User: The target is a GIY-YIG domain-containing protein: METYSVYIITNKPKGVLYIGVTKDLKRRIRQHKNKVHPTTFSARYNLNILVYFENHEEKESALLREKRIKKWNRDWKVELIEKTNPNWEDLISEIK

The starting design is a 63-residue minibinder: QMSRDERERAAMRRKLVRDFMALLRKGNFEAARDILEHGEFADEQKAWMRRKLKKYERLFANQ

Where do they meet?

Expert: The binder's first helix lies against target K12, K14, V16, Y45 and R74. Its second helix meets target Y18, F41 and Y45, and the following loop reaches target R74 and K77. Every structure and binding outcome here is computed rather than measured. Each design is compared with the parent sequence, the best so far, which changes only after a predicted improvement.

User: Does E40A improve or worsen predicted binding?

Expert: It worsens it. Binder E40, in the loop after helix 2, packs against target R74 and forms salt bridges with R74 and K77. The alanine design has no reliable placement, plausibly because a methyl group cannot pair with those positive charges.

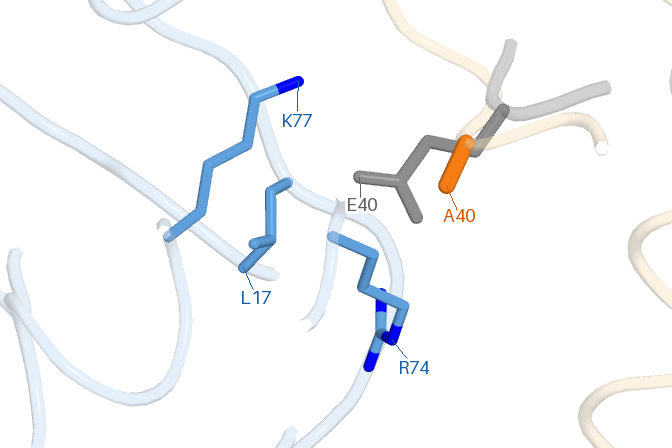
E40A beside target L17, R74 and K77, with the old side chain gray, the new one orange and target residues blue. In every panel, a dashed line is a polar contact in that particular model; only those that persist from model to model count as bonds in the text.

User: Is complex formation favoured or disfavoured by H38A?

Expert: Disfavoured, in the prediction. Binder H38, at the end of helix 2, rests against target Y18 and F41. Alanine probably offers these aromatic rings too little surface, though its own contacts are uncertain.

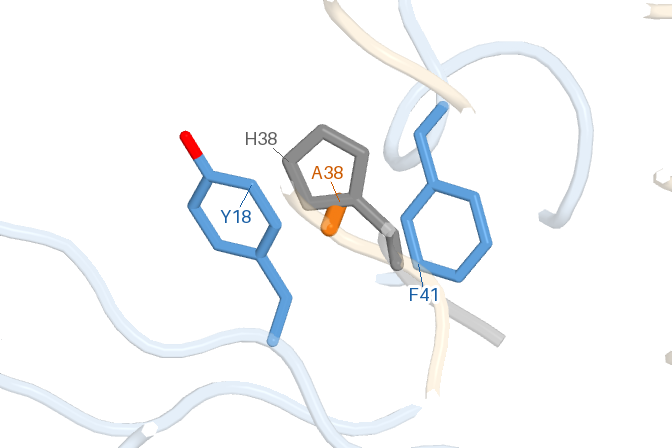
H38A beside target Y18 and F41.

User: If R9K were built, would it bind better than the parent sequence?

Expert: Probably not; it is predicted to fall short. Binder R9, in helix 1, lies against target R74 despite their like charges. Lysine keeps the charge but leaves the binding arrangement unresolved, which suggests that it cannot copy the packing of arginine's flat guanidinium group.

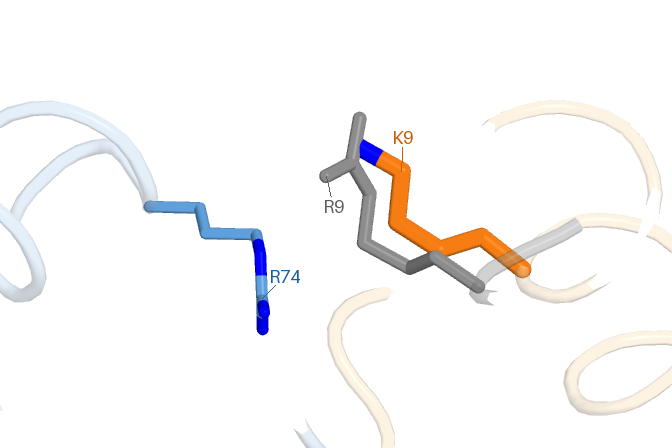
R9K beside target R74.

User: Which direction does predicted binding move with H38G?

Expert: Downward. Glycine removes the side chain that meets target Y18 and F41, and no dependable complex emerges. Its flexibility may also loosen the end of the binder's second helix.

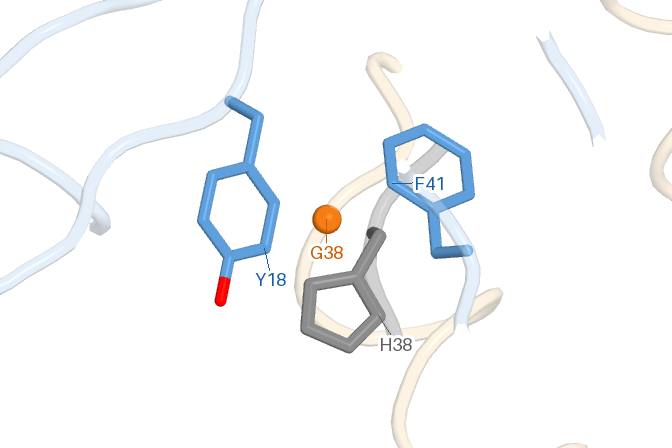
H38G beside target Y18 and F41.

User: Does A31I+I35K+E40K help or hurt binding?

Expert: It is predicted to hurt. In the parent sequence, binder A31 grazes target R44 and binder I35 meets target Y45, both from helix 2, while binder E40 pairs with target R74 and K77. The new contacts are uncertain. Lysines near a positive surface could be repelled, but no single substitution can be blamed.

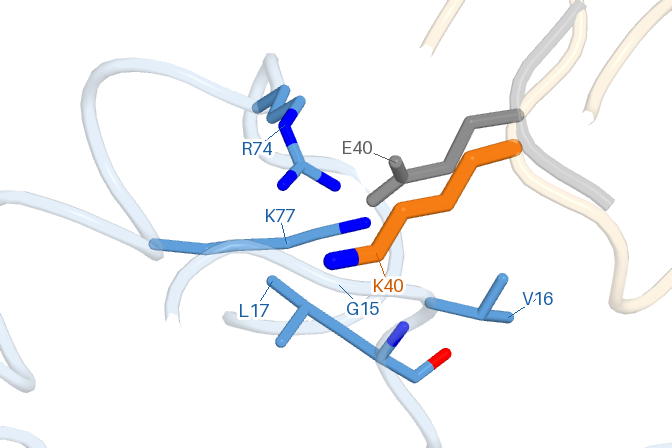
E40K, with the variant laid onto the earlier pose, beside target G15, V16, L17, R74 and K77.

User: Does H38L favour or disfavour the modelled complex?

Expert: It disfavours it. Leucine replaces the ring lying against target Y18 and F41, and the binder finds no convincing position. Hydrophobic bulk alone seems insufficient here, so histidine's flat shape or polarity may matter.

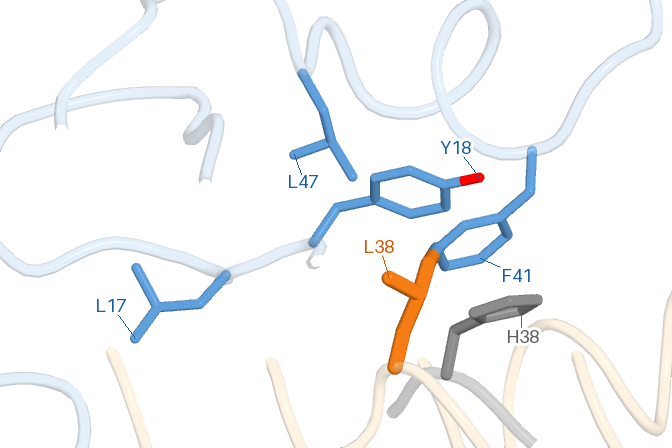
H38L beside target L17, Y18, F41 and L47.

User: Would an E30L design beat the parent sequence?

Expert: Probably not; they are predicted to be about even. Neither glutamate nor leucine at this helix 2 position makes a lasting contact with the target, which likely explains the tie. The binder keeps E30.

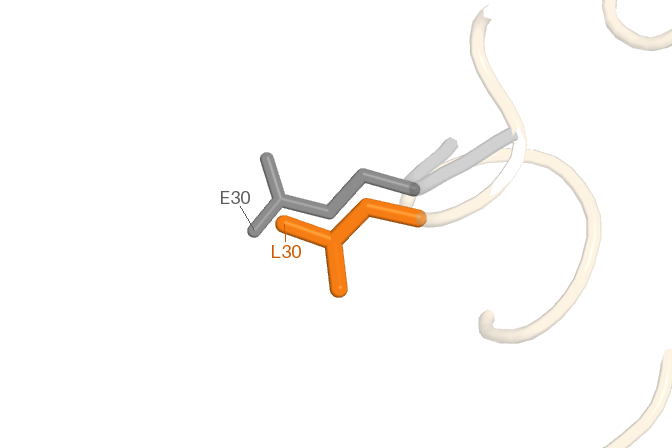
E30L, with no target residue close enough to be drawn.

User: Which way does binding go with L16Y?

Expert: It stays about flat in the prediction. Binder L16, in helix 1, sits against target Y45. Tyrosine might offer similar packing, but its placement is too uncertain to tell. The starting design remains the parent sequence.

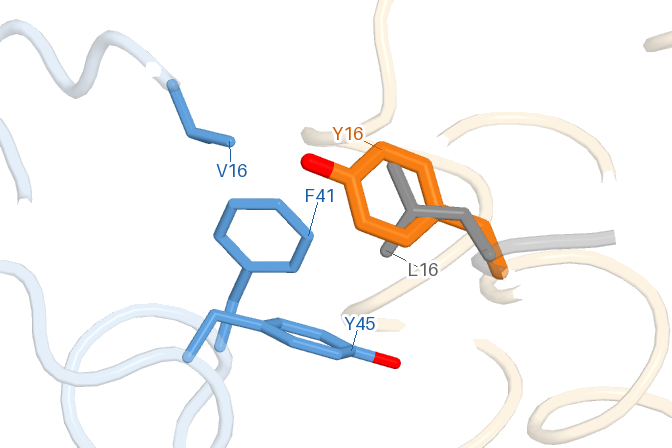
L16Y beside target V16, F41 and Y45.

User: Can you tell me whether G39F improves or worsens binding?

Expert: It greatly improves predicted binding. Binder G39, in the loop, only brushes target F41, whereas phenylalanine packs against target Y18 and L47, probably covering a hydrophobic patch that glycine leaves open.

Elsewhere, binder R9 gains a hydrogen bond to the backbone of target K14 and packing with G15 and V16. Target F41 loses its backbone hydrogen bond with binder D34 and its packing with binder H38, and binder E40 stops packing against target R74. The G39F design becomes the parent sequence.

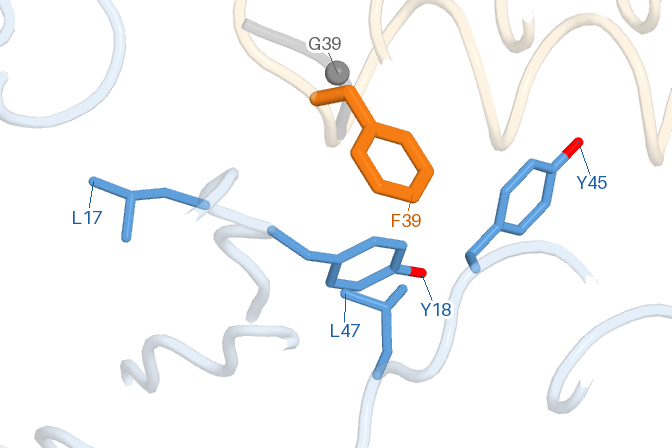
G39F, with the old binder laid onto the new pose, beside target L17, Y18, Y45 and L47.

User: Is complex formation favoured or disfavoured by E8D+R9L+E44A?

Expert: Strongly disfavoured, as modelled. Binder D8 keeps the salt bridge to target K12, and binder position 44, in helix 3, has no consistent contact either way. Binder L9 still meets target V16 and R74, but lacks arginine's contacts with target K14 and G15. Binder K15 and D34 also lose hydrogen bonds to target R44 and Y18, respectively. These losses may contribute, but this design cannot separate the substitutions.

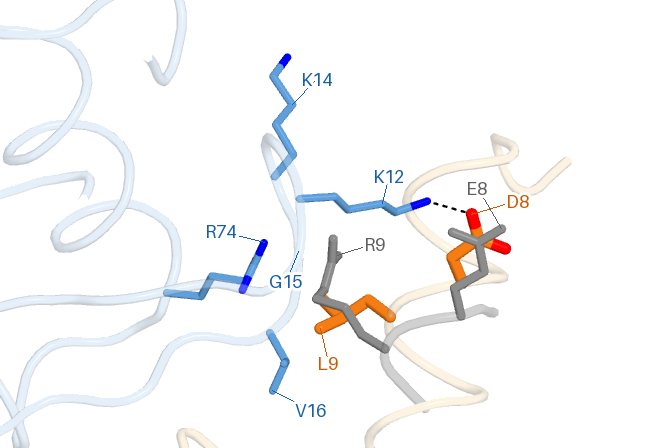
R9L and E8D beside target K12, K14, G15, V16 and R74.

User: Assuming E37G were built, would it beat the parent sequence?

Expert: Probably not; it is predicted to fall far short. Binder position 37 hydrogen-bonds to target K70 through its backbone, and glycine preserves that. Binder F39 gains packing with target F41, but binder D34 loses its hold on target Y18, and binder K15 its bond to the backbone of target R44. Glycine may destabilise helix 2, an indirect cost that its own contact would not reveal.

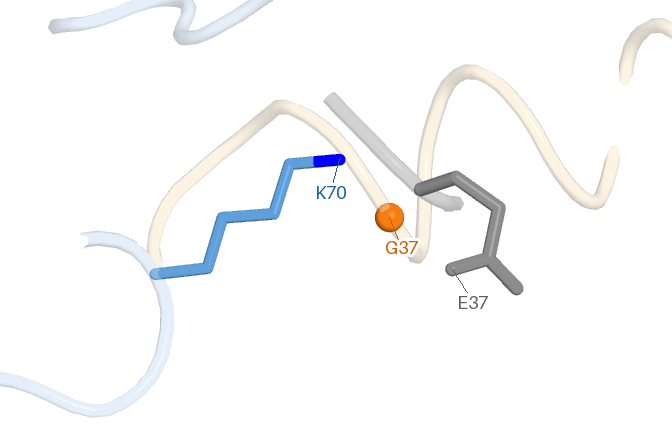
E37G beside target K70.

User: Where does predicted binding move with R9L alone?

Expert: Sharply downward. Leucine retains packing with target V16 and R74 but gives up target G15 and the hydrogen bond to the backbone of target K14. Binder K15 also loses its bond to target R44. Extra packing by binder F39 and E40 apparently fails to compensate in this sequence.

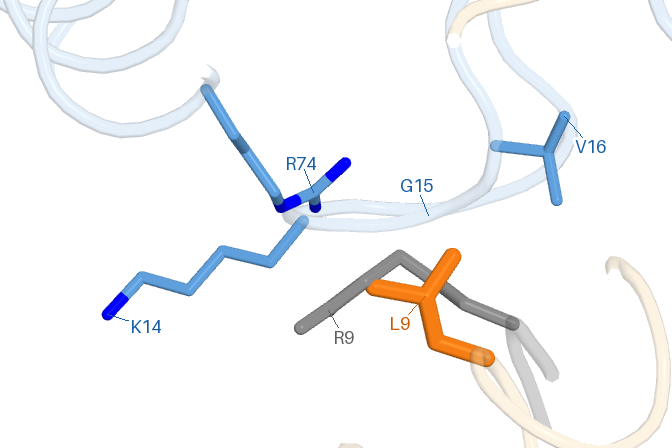
R9L beside target K14, G15, V16 and R74.

User: Does A31E+H38N+F39G improve or worsen binding?

Expert: It worsens predicted binding, and the binder shifts. Binder E31 gains a salt bridge to target R44, and binder N38 lies against target Y18 and F41, without the bonds histidine makes to target I19 in the parent sequence. Glycine surrenders the ring's packing with target Y18 and L47, and binder R9 loses target K14, G15 and V16. Removing the ring is a plausible cause, though it is not isolated here.

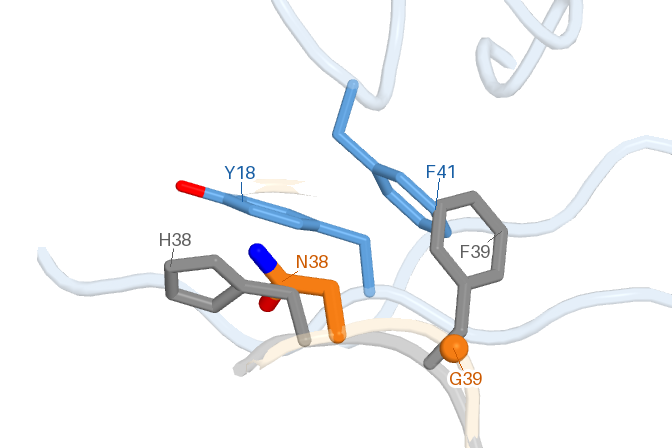
H38N and F39G, with the old binder laid onto the new pose, beside target Y18 and F41.

User: Does E8D+H38N+F41L favour or disfavour complex formation?

Expert: It favours it, according to the prediction. Binder N38 keeps histidine's packing with target Y18 and its backbone pairing with target I19. It drops a further bond to I19 but adds hydrogen bonds to target Y18 and K70, which suits an amide able to both donate and accept. Binder D8 adds packing to its salt bridge with target K12, while binder position 41 makes no stable contact before or after.

Binder M12 and L23 now reach target N11 and F41, respectively. However, binder R13 approaches the like charge of target R74, binder K15 loses its bond to target R44, and binder E40 its salt bridge to target K77. The credit cannot be divided from this design, and all three substitutions enter the parent sequence.

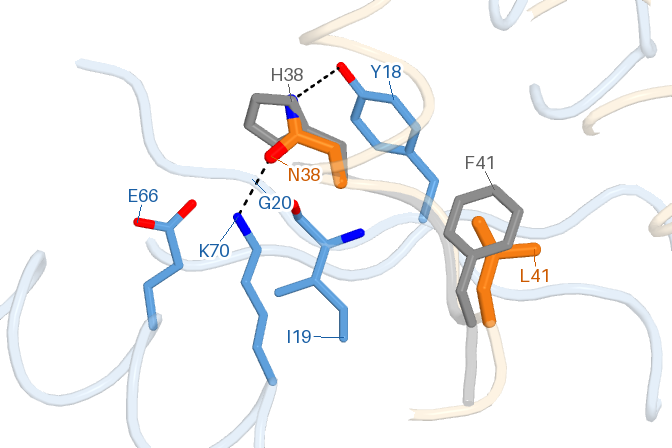
H38N and F41L beside target Y18, I19, G20, E66 and K70.

User: If built, would R13Y+I35L+N38E outdo the parent sequence?

Expert: Probably not; it is expected to bind far worse. It replaces binder R13 near target R74, binder I35 against target F41, and the asparagine bonded to target Y18 and K70. No trustworthy arrangement results. Glutamate's side chain cannot donate a hydrogen bond as asparagine's does, but either of the other substitutions could also be responsible.

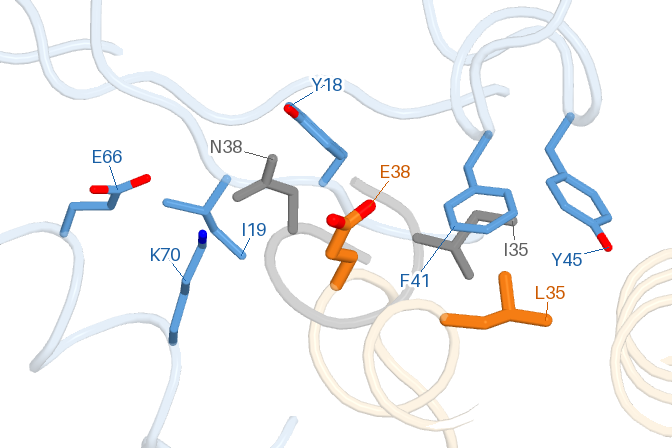
N38E and I35L beside target Y18, I19, F41, Y45, E66 and K70.

User: Which direction does computed binding take with L16N?

Expert: Steeply downward. Binder L16 covers part of target Y45, and with asparagine the complex cannot be placed reliably. A short polar side chain probably suits that ring poorly, and asparagine is also less comfortable in a helix.

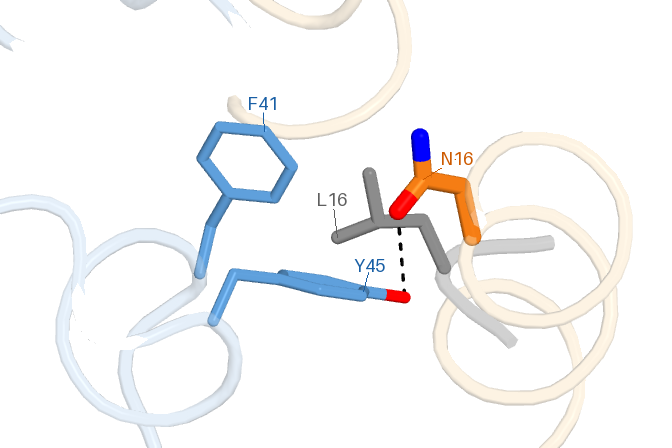
L16N beside target F41 and Y45.

User: Does R9L improve or worsen binding in the current parent sequence?

Expert: It improves predicted binding and is carried forward. Leucine again keeps target V16 and R74 while losing K14 and G15, and it removes a positive charge beside R74. Binder K15, F39 and E40 gain packing with target R44, V16 and K77, respectively, while binder M12 loses target N11.

Leucine's own contacts match those in the earlier R9L design, so they do not explain the reversal. The difference is the background of E8D+H38N+F41L. One possibility is that the bond from binder K15 to target R44 is already gone, so leucine no longer carries that cost.

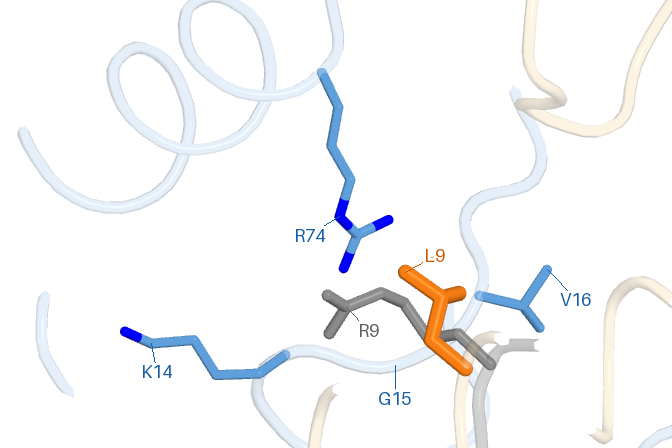
R9L beside target K14, G15, V16 and R74.

User: Is the complex favoured or disfavoured by N38H?

Expert: Disfavoured, as computed. Histidine keeps the packing with target Y18 and backbone pairing with I19, and adds another bond to I19. It loses the hydrogen bonds to target Y18 and K70, however, and binder D34 stops packing against Y18. This isolates asparagine's advantage in this background, which probably comes from those bonds.

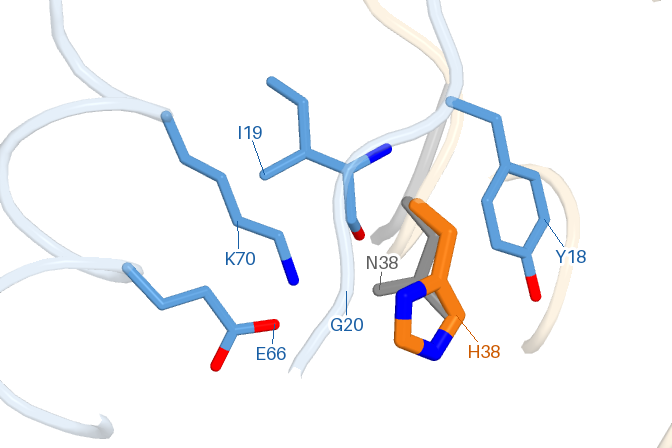
N38H beside target Y18, I19, G20, E66 and K70.

User: Would an L16Q design bind better than the parent sequence?

Expert: Probably not; the prediction puts it behind. Glutamine still lies against target Y45, and binder K15 regains a hydrogen bond to the backbone of target R44, so the contacts alone do not explain the drop. As with asparagine, a polar amide may be a poorer partner for the ring than leucine.

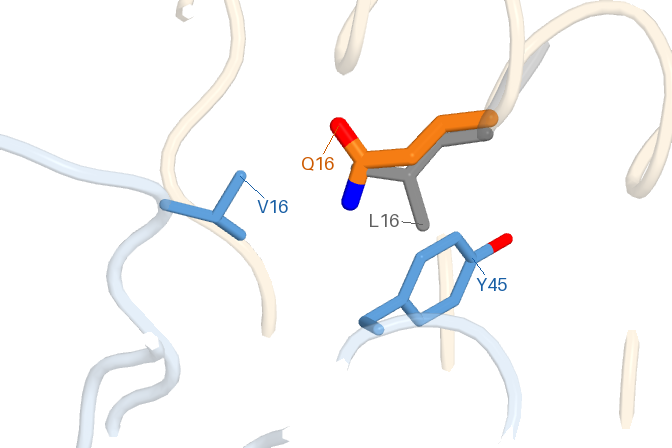
L16Q beside target V16 and Y45.

User: Which design is best overall?

Expert: The one carrying E8D+R9L+H38N+G39F+F41L, which has a confidently modelled interface and is predicted to bind far better than the start: QMSRDERDLAAMRRKLVRDFMALLRKGNFEAARDILENFELADEQKAWMRRKLKKYERLFANQ

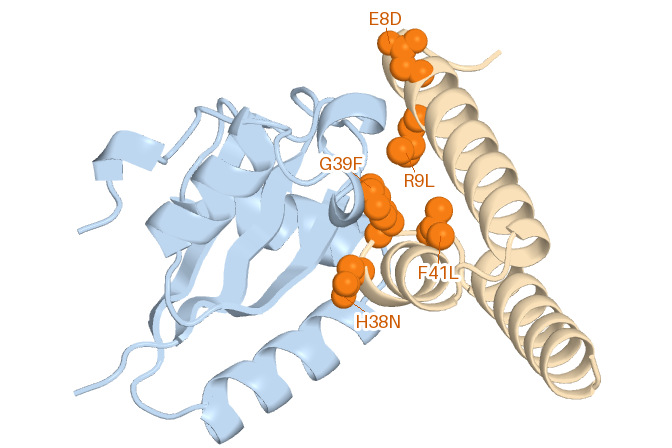
The whole final complex, with the target pale blue, the binder pale orange and side chains that differ from the start as orange spheres.

User: What does this target want from a binder?

Expert: The predictions favour a hydrophobic centre with well-placed polar groups around it. The clearest gain is phenylalanine at binder position 39, which ends up against target V16, Y18, Y45 and L47. Beside it, they favour asparagine at 38, bonding to target Y18 and K70, and glutamate at 40, pairing with target R74. The backbones of these two residues also bond to target I19 and L17, respectively.

On helix 1, leucine at binder position 16 suits target Y45, and tyrosine appears tolerated in the starting design. Binder L23, A31 and I35 surround target F41, while acidic binder D5 and D8 pair with target K12, and D19 with target R44, although none of these is tested alone. Leucine at binder position 9 is favoured only with E8D+H38N+F41L present, so a substitution can be worth revisiting after other positions change.

The predictions disfavour glycine at binder positions 37 to 39, alanine or leucine at 38, polar amides at 16, lysine at 9, and removal of the acidic side chain at 40.